# Fitting a helical minibinder to CD209 antigen-like protein C

The surface covered in this design run lay on CD209 antigen-like protein C from Macrobrachium nipponense, where the start of the target chain comes close to a strand and loop near its far end. Beside these lay the end of a helix and some neighbouring loops. The binder was a 78-residue minibinder with two helices. All structures and binding effects here were computed rather than measured, and they could be mistaken.

Target sequence, possibly one domain of the protein: MAADHLVCEKGWFKLRSSCYFISKDTSTWEESRQKCIALNSDLVKITHDDEYNFLGNLAKGHHTYIGLSDLQEEGTYRWVADDTIHQIVESWWRKGEPNNHSSGEHCAHYRSPNDGLNDIACDSKFRYICEKPAHLAWNLASVPGEKTPTEK

Starting binder: IEAIIARLKILEGMVAILQKEVEKVDAEDRRRKKKGKKNKKKEKKNEKKRRMYRYMIRQIMRPKRVLLRLLAALEEAQ

Co-folded model of the target and the binder:
């Protein structure tokens, strides 16, 4: 009921309770995060397989940053949006990744071709995906408990 | 479920207030640019204000995200 009234602003894609923006420009990981922050969002956190697949389709054909890095503690990948440690989901990552092969800063991205997540130096310039929570449809709040409002 | 929605509305109101503060700072900088007057001290002060307000917005977005996920889980358990 309430979830059916969640909306995203123009230019953002909706999945469940989240809104996603994919850039056309490229930036370093930190620049990408700042651009998301300027849009009242952060770099995307992936929590479900369907979210992973949905975002992979948005990123198709382009290397695309997500909100996962080991910048805070080398070798420990954290989601920047909520500072949680990433529990490895093997099916999301390119075979053998993340490997953290060299010391230093690593940031996660969808690869082109879209064969899974990869970790790379954070100063590479890629597209990026921002995520923010959807908001309640205030224009529908005046009729609580009503069935679906008319589209027209 | 109603308690979660009520909390979400409070958080959305707080974000809207902070977004208006950012807009005020942006409008001030546009006026200064239109006049062609440089003031590096004022520009740095305004950049600090923008950074502060956006940080506060991010702190509010975290619990909002948690509440939305909880709401979805409760609706799915129905």
């Amino acid at each position: 009921m309430a979830a059916d009234h969640l909306v995203c602003e123009k230019g953002w894609f909706k999945l469940r309770s989240s809104c996603y923006f994919i850039s056309k420009d490229t930036s370093t990981w930190e620049e990408s995060r700042q651009k998301c922050i300027a849009l009242n969002s952060d770099l995307v956190k992936i929590t479900h397989d369907d979210e992973y697949n949905f975002l992979g389709n948005l990123a198709k054909g382009h290397h695309t940053y997500i909100g996962l890095s080991d910048l805070q503690e080398e070798g420990t990948y954290r989601w920047v949006a909520d500072d949680t440690i990433h529990q490895i989901v093997e099916s999301w990552w390119r075979k053998g990744e993340p490997n953290n092969h060299s010391s230093g800063e690593h940031c996660a991205h969808y690869r082109s071709p879209n064969d899974g997540l990869n970790d790379i130096a954070c100063d590479s310039k890629f597209r990026y995906i921002c995520e923010k929570p959807a908001h309640l449809a205030w224009n529908l709040a005046s009729v609580p408990g009503e069935k679906t409002p008319t589209e027209k | 479920i109603e308690a979660i929605i009520a909390r979400l509305k409070i958080l959305e109101g707080m974000v809207a207030i902070l977004q208006k503060e950012v807009e005020k700072v942006d409008a001030e900088d546009r006026r200064r640019k239109k006049k062609g007057k440089k003031n590096k001290k004022k520009e740095k002060k305004n950049e600090k204000k923008r950074r502060m307000y956006r940080y506060m917005i991010r702190q509010i977005m975290r619990p909002k995200r948690v509440l939305l996920r909880l709401l979805a889980a409760l609706e799915e358990a129905q």

Each variant was made from the best design so far, called the parent sequence, and compared with it. Substitutions always refer to the binder.

## The binder's two helices

The first variant, R58→A/M61→R, removed an arginine from helix 2 and placed one a turn further along. The starting design had no reliable placement on the target, so neither old residue had known contacts. The variant came out behind in the prediction. It also lacked a dependable pose, leaving no contacts to explain the result.

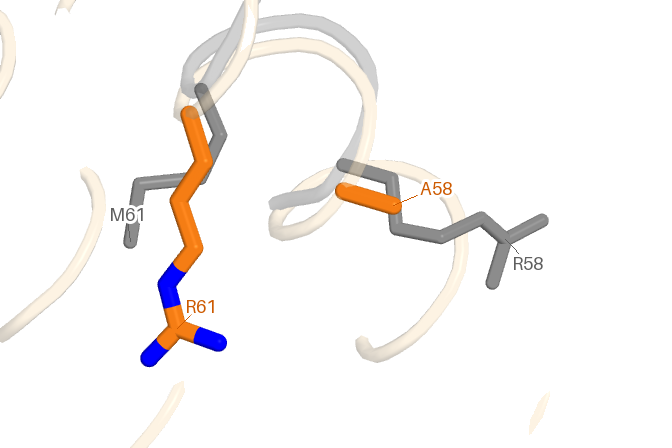
R58→A/M61→R, with the old binder laid onto the new pose and no target residue near enough to draw; close-ups show old side chains in gray, new ones in orange and target residues in blue. Each close-up shows one of several predicted models, with close polar atoms joined by dashes; the description keeps to bonds found in a majority of the models.

I5→W/R54→K/R62→K/R69→K put a large ring on helix 1 and exchanged three arginines of helix 2 for lysines, all at positions without established partners. Predicted binding was reduced, and the placement stayed uncertain. Lysine keeps the charge of arginine but offers fewer hydrogen bonds, although whether that mattered here was unknown.

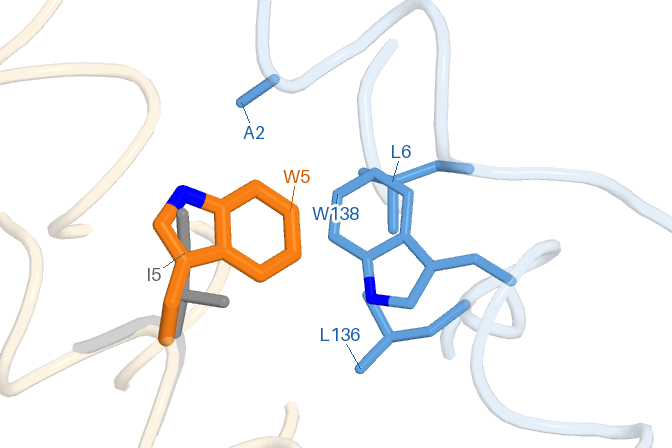
I5→W near target A2, L6, L136 and W138, with the old binder laid onto the new pose.

In E12→F/R65→I, a charged residue on each helix, neither with assignable contacts, became hydrophobic. This was a poorer predicted binder. The added nonpolar surface did not produce a settled pose.

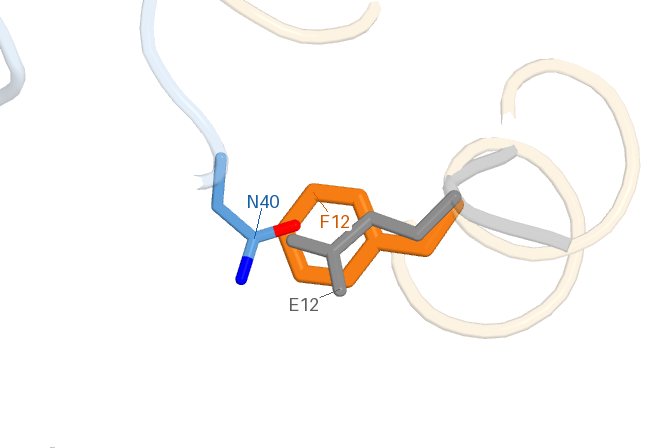
E12→F near target N40, with the old binder laid onto the new pose.

E12→I/L68→V introduced a β-branched residue into each helix, again where the old contacts were unknown. The prediction put it behind the parent sequence, still with no trustworthy pose. Such residues suit helices less well than glutamate and leucine do, which may have contributed.

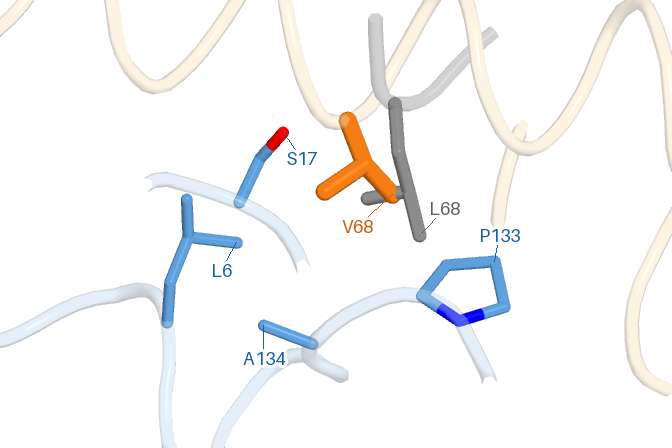
L68→V near target L6, S17, P133 and A134.

E12→P/R58→E/L68→Y/R69→F combined a proline, a charge reversal and two aromatic rings at sites with no defined partners. Predicted binding fell, and no clear pose emerged. Proline lacks the backbone hydrogen that a helix needs, but it was only one of several possible causes.

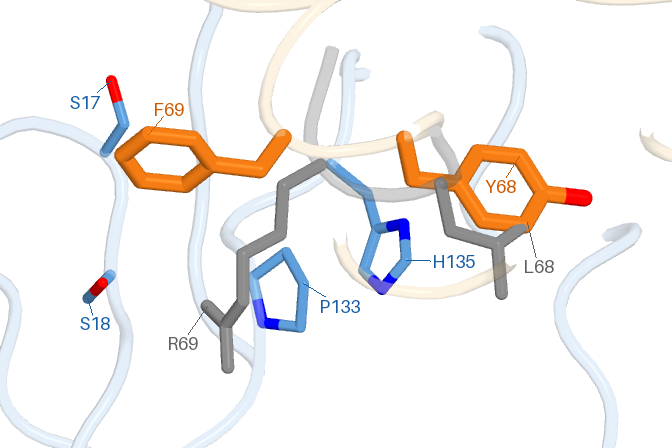
L68→Y/R69→F near target S17, S18, P133 and H135, with the old binder laid onto the new pose.

## Along helix 2 and across to helix 1

R54→W/E75→Y replaced two widely separated charges on helix 2 with aromatic rings. Neither old residue could be matched to a target partner. The variant was a poorer predicted binder, and its position on the target remained doubtful.

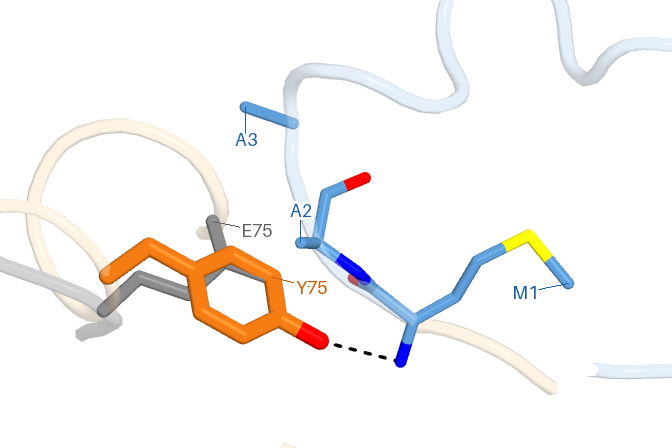
E75→Y near target M1, A2 and A3.

K64→L/E75→R made one site on helix 2 nonpolar and reversed the charge of another, both without known contacts. It came out behind in the prediction. With no credible pose, the effects of the two substitutions could not be told apart.

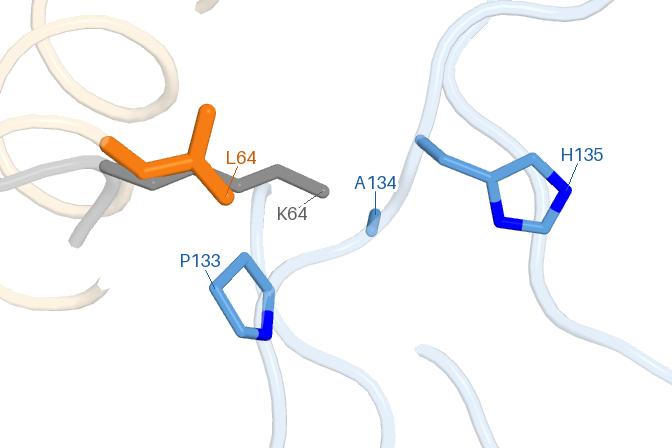
K64→L near target P133, A134 and H135.

Next came E12→D/R58→L/R62→K/R65→L, which shortened an acid and replaced three arginines whose partners were undefined. Predicted binding was essentially unchanged, and the pose was still unresolved. The starting sequence remained the parent.

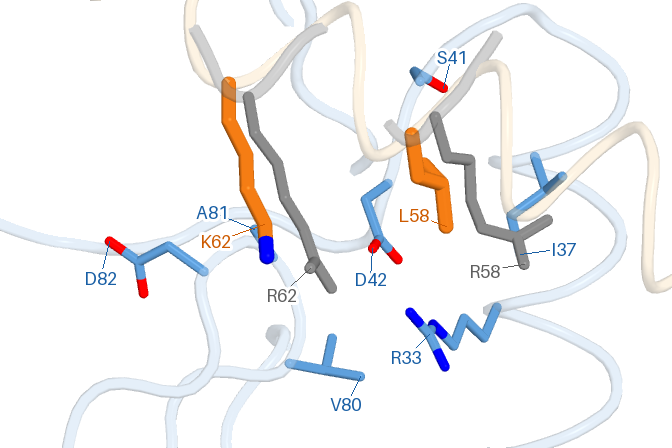
R58→L/R62→K near target R33, I37, S41, D42, V80, A81 and D82.

I57→L/R69→Y exchanged an isoleucine for its isomer and an arginine for an aromatic residue, with no earlier contacts to go by. The prediction favored the parent sequence. No reliable placement appeared that could show why.

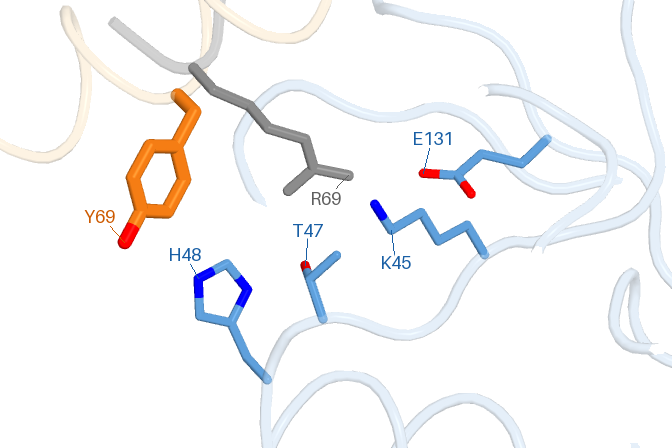
R69→Y near target K45, T47, H48 and E131.

I5→W/E75→M added hydrophobic surface near both ends of the chain, where the old residues had no established contacts. Predicted binding was reduced. Once more, the model offered no firm pose from which to infer a cause.

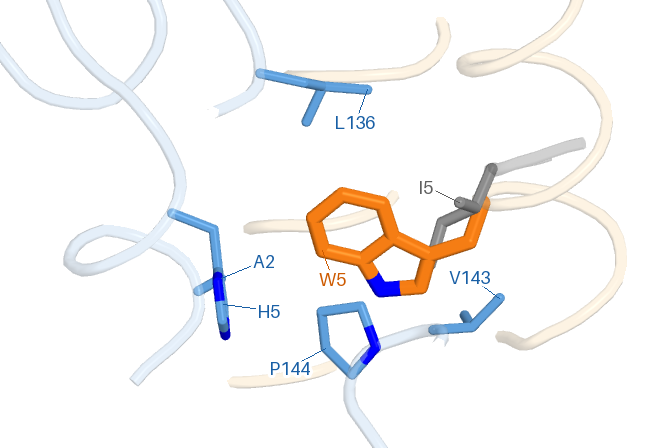
I5→W near target A2, H5, L136, V143 and P144.

K9→V/L68→W removed a charge from helix 1 and enlarged a side chain on helix 2, neither previously tied to any target residue. This variant was also a poorer predicted binder without a settled pose, so the starting sequence was kept.

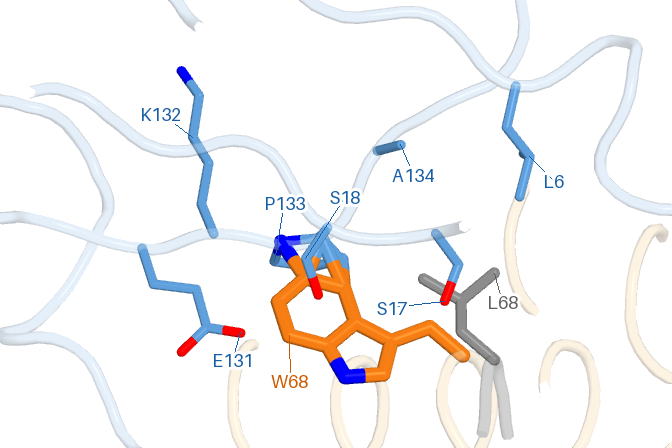
L68→W near target L6, S17, S18, E131, K132, P133 and A134.

## The target's helix end and the strand beside it

R54→Y/A72→V altered two helix 2 residues five turns apart, both without known contacts. It came out far ahead in the prediction and became the parent sequence. The binder now had a defined pose, with Y54 resting against target I37 and A38, while V72 only grazed target A3, L6 and S17.

A tyrosine ring can cover small nonpolar side chains like those at the end of this target helix, so Y54 was a plausible anchor. Neither substitution was tried alone, however, and tryptophan at position 54 had brought no such gain when paired with E75→Y.

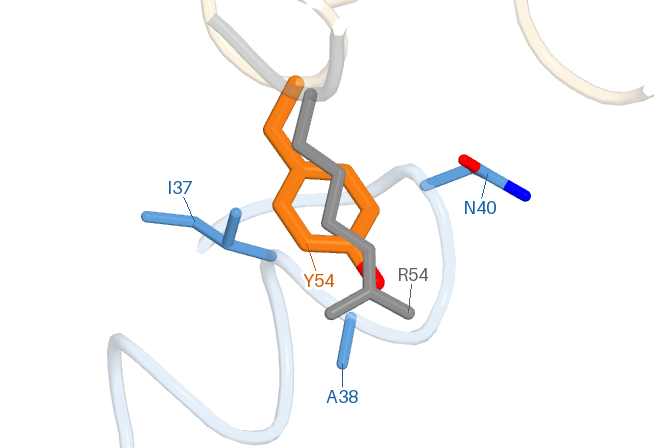
R54→Y near target I37, A38 and N40.

Q19→E/K64→I followed. Binder Q19 had leaned on target N40, while binder K64 had lain against target P133 and hydrogen-bonded to the backbone of target A134. Predicted binding was improved, and both substitutions were carried forward.

E19 kept the contact with target N40, and I64 stayed on target P133 without the hydrogen bond. Binder M61 gained packing against target N40 and K132, and binder L68 against target S17. A nonpolar side chain suits a proline ring, and it may have let helix 2 sit more closely, though the new glutamate could also have contributed.

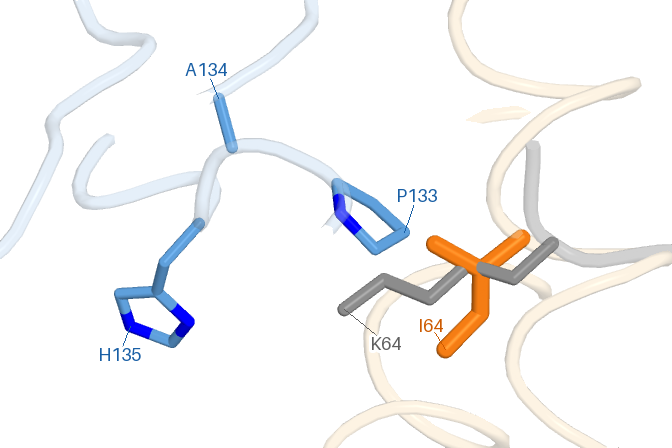
K64→I near target P133, A134 and H135.

The next variant was I1→M/E2→A/E12→Q/L68→A. Binder I1 and E2 had made no lasting contact. Binder E12 had packed on target H135 and hydrogen-bonded to it and to the backbone of target L136, and binder L68 had rested on target L6, S17 and P133. The variant came out about level in the prediction and was not adopted.

M1 and A2 of the binder stayed clear of the target. Q12 packed against target H135 and L136 and kept the backbone bond, while A68 only brushed target L6, S17 and A134. Binder M61 lost its recent contacts, but binder R65, L71 and V72 reached target P133, L6 and R16, respectively. These gains may have offset the smaller side chain at position 68.

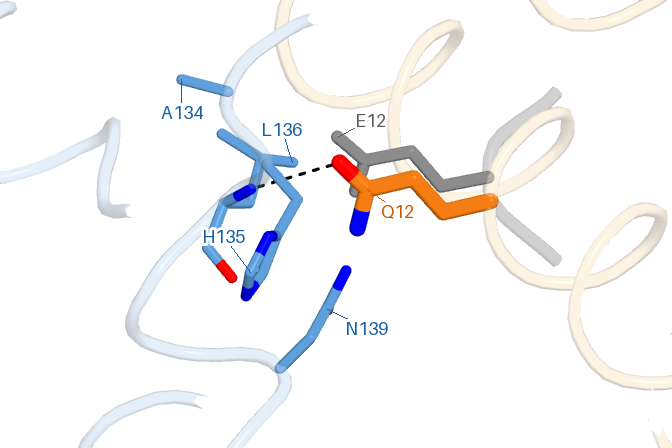
E12→Q near target A134, H135, L136 and N139.

V15→Q/Y54→H/R69→D/A73→E changed two binder residues with no steady contact, V15 and A73. It also changed Y54, which had covered target I37 and A38, and R69, which had just reached target S17 and T47. This was a better predicted binder, and it became the parent sequence.

H54 still packed on target I37, and it added hydrogen bonds to that residue's backbone and to target N40. D69 hydrogen-bonded to target S17, as did binder R65, through both side chain and backbone. Binder M61 moved from target N40 to S41, and binder R62 lost a bond to the backbone of target A81. Q15 and E73 made no steady contact. The shorter polar side chains at 54 and 69 probably matched the exposed hydrogen-bonding groups well, but no variant isolated their effects.

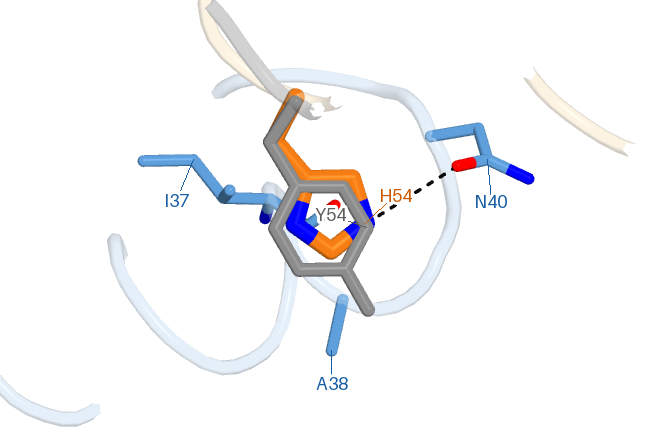
Y54→H near target I37, A38 and N40.

## The target's N terminus and flanking loops

I64→K/L71→M restored the lysine where I64 had packed on target P133 and replaced a leucine that had touched target A2. Predicted binding was reduced. K64 still lay on target P133, but without its former backbone bond, and M71 spread across target A2, A3 and L6.

Broader contact was evidently not enough. The result was consistent with a preference for isoleucine beside the proline, although the flexible methionine might equally have carried a cost.

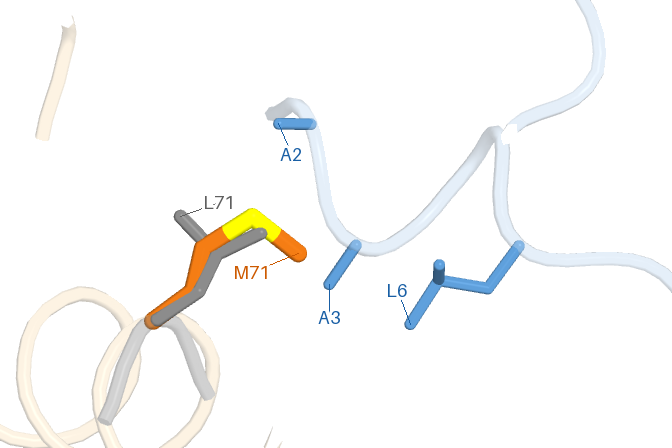
L71→M near target A2, A3 and L6.

L8→Q/E19→R/R58→Q/E76→Q altered four contacting residues. Binder L8 had packed on target L136, and binder E19 on target N40. Binder R58 had lain against target I37 and D42, close to the like charge of target R33, and binder E76 had formed a salt bridge with target R16. The variant came out far behind in the prediction.

The pose shifted. R19 formed a salt bridge with target D42 and a hydrogen bond to the backbone of target A81, while Q8 bonded to the backbone of target A134. Q58 lost steady contact, and Q76 scarcely reached target R16. Binder I5 gained target L136, but binder H54 lost its hydrogen bonds and binder R62 left target D82. The new polar contacts apparently could not make up for those given up across the interface.

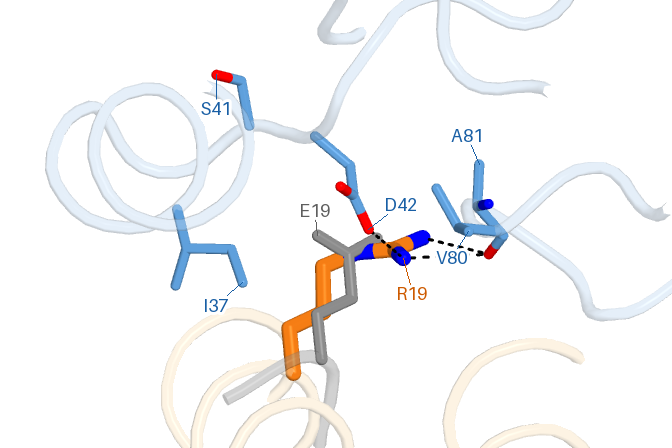
E19→R near target I37, S41, D42, V80 and A81, with the old binder laid onto the new pose.

In I5→W/E19→S, the old isoleucine had touched target A2 and the old glutamate target N40. This was a much poorer predicted binder. W5 packed on target A2, H5 and L136, while S19 hardly met target N40.

Binder H54 gained contact with target A38, but hydrogen bonds were lost from binder R65 to the backbone of target S17, from binder D69 to target S17, and from binder E75 to the backbone of target A3. The bulky ring may have nudged helix 2 away from these partners. Every variant containing W5 had fallen behind in the prediction, though always with other substitutions present.

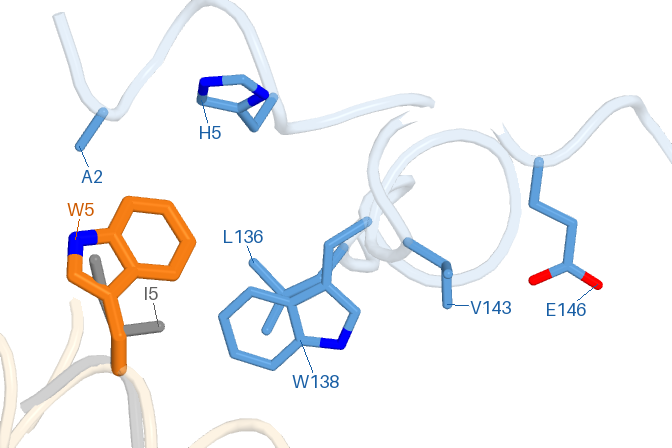
I5→W near target A2, H5, L136, W138, V143 and E146.

E12→N/E43→K shortened a residue that had packed on target H135 and hydrogen-bonded to target W138 and the backbone of target L136. It also reversed the charge of binder E43, which had no steady contact. Predicted binding was about the same, and the parent sequence was retained.

N12 only skimmed target H135 and L136, and K43 found no partner. The contacts did not explain why losing those hydrogen bonds cost so little, but the result suggested that they were dispensable.

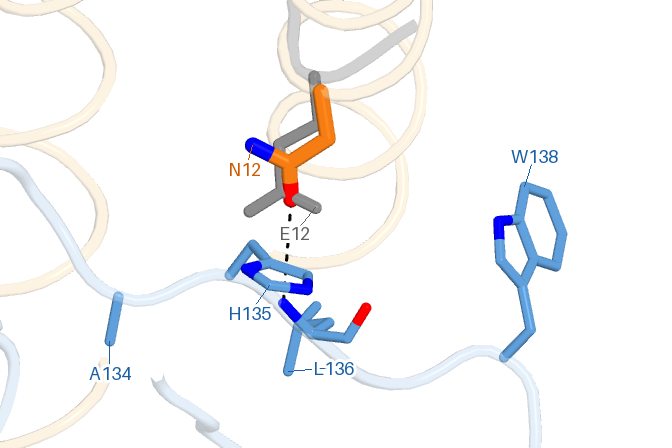
E12→N near target A134, H135, L136 and W138.

## The whole interface

The best design came out far ahead of the start in the prediction and had a confidently modelled interface. Relative to the start, it carried V15→Q/Q19→E/R54→H/K64→I/R69→D/A72→V/A73→E.

Final binder: IEAIIARLKILEGMQAILEKEVEKVDAEDRRRKKKGKKNKKKEKKNEKKRRMYHYMIRQIMRPIRVLLDLLVELEEAQ

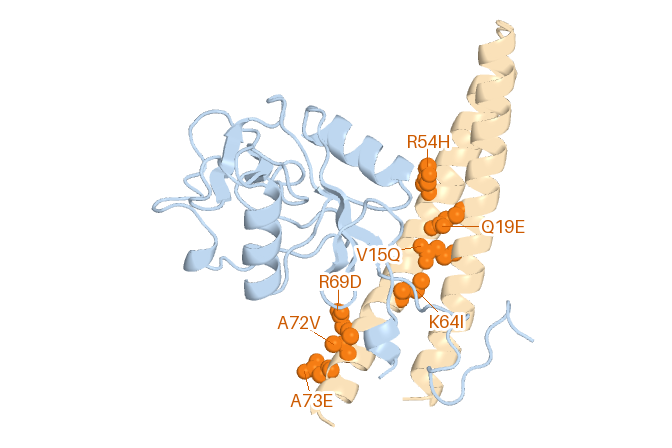
The final complex, with the target in pale blue, the binder in pale orange and side chains that differ from the start as orange spheres.

The predictions favored an interface carried mainly by helix 2, with a nonpolar centre and polar contacts on either side. At the centre, binder M61, I64 and L68 surrounded target P133, although alanine at 68 was tolerated alongside other substitutions. On one side, the favored design had a ring able to hydrogen-bond at position 54, facing target I37 and N40. On the other, binder R65 and the short acid D69 bonded to target S17, binder E75 to the backbone of target A2 and A3, and binder E76 paired with target R16.

On helix 1, the predictions favored keeping isoleucine at 5, leucine at 8 against target L136, and glutamate at 19 against target N40, while position 12 accepted glutamine or asparagine. They argued against tryptophan at 5, arginine or serine at 19, lysine at 64 together with methionine at 71, and giving up the contacts of binder L8, R58 and E76 together. Each preference came from combined substitutions, so it was an inference. The broader lesson of the predictions was to avoid gaining a local contact at the expense of the hydrogen bonds along helix 2.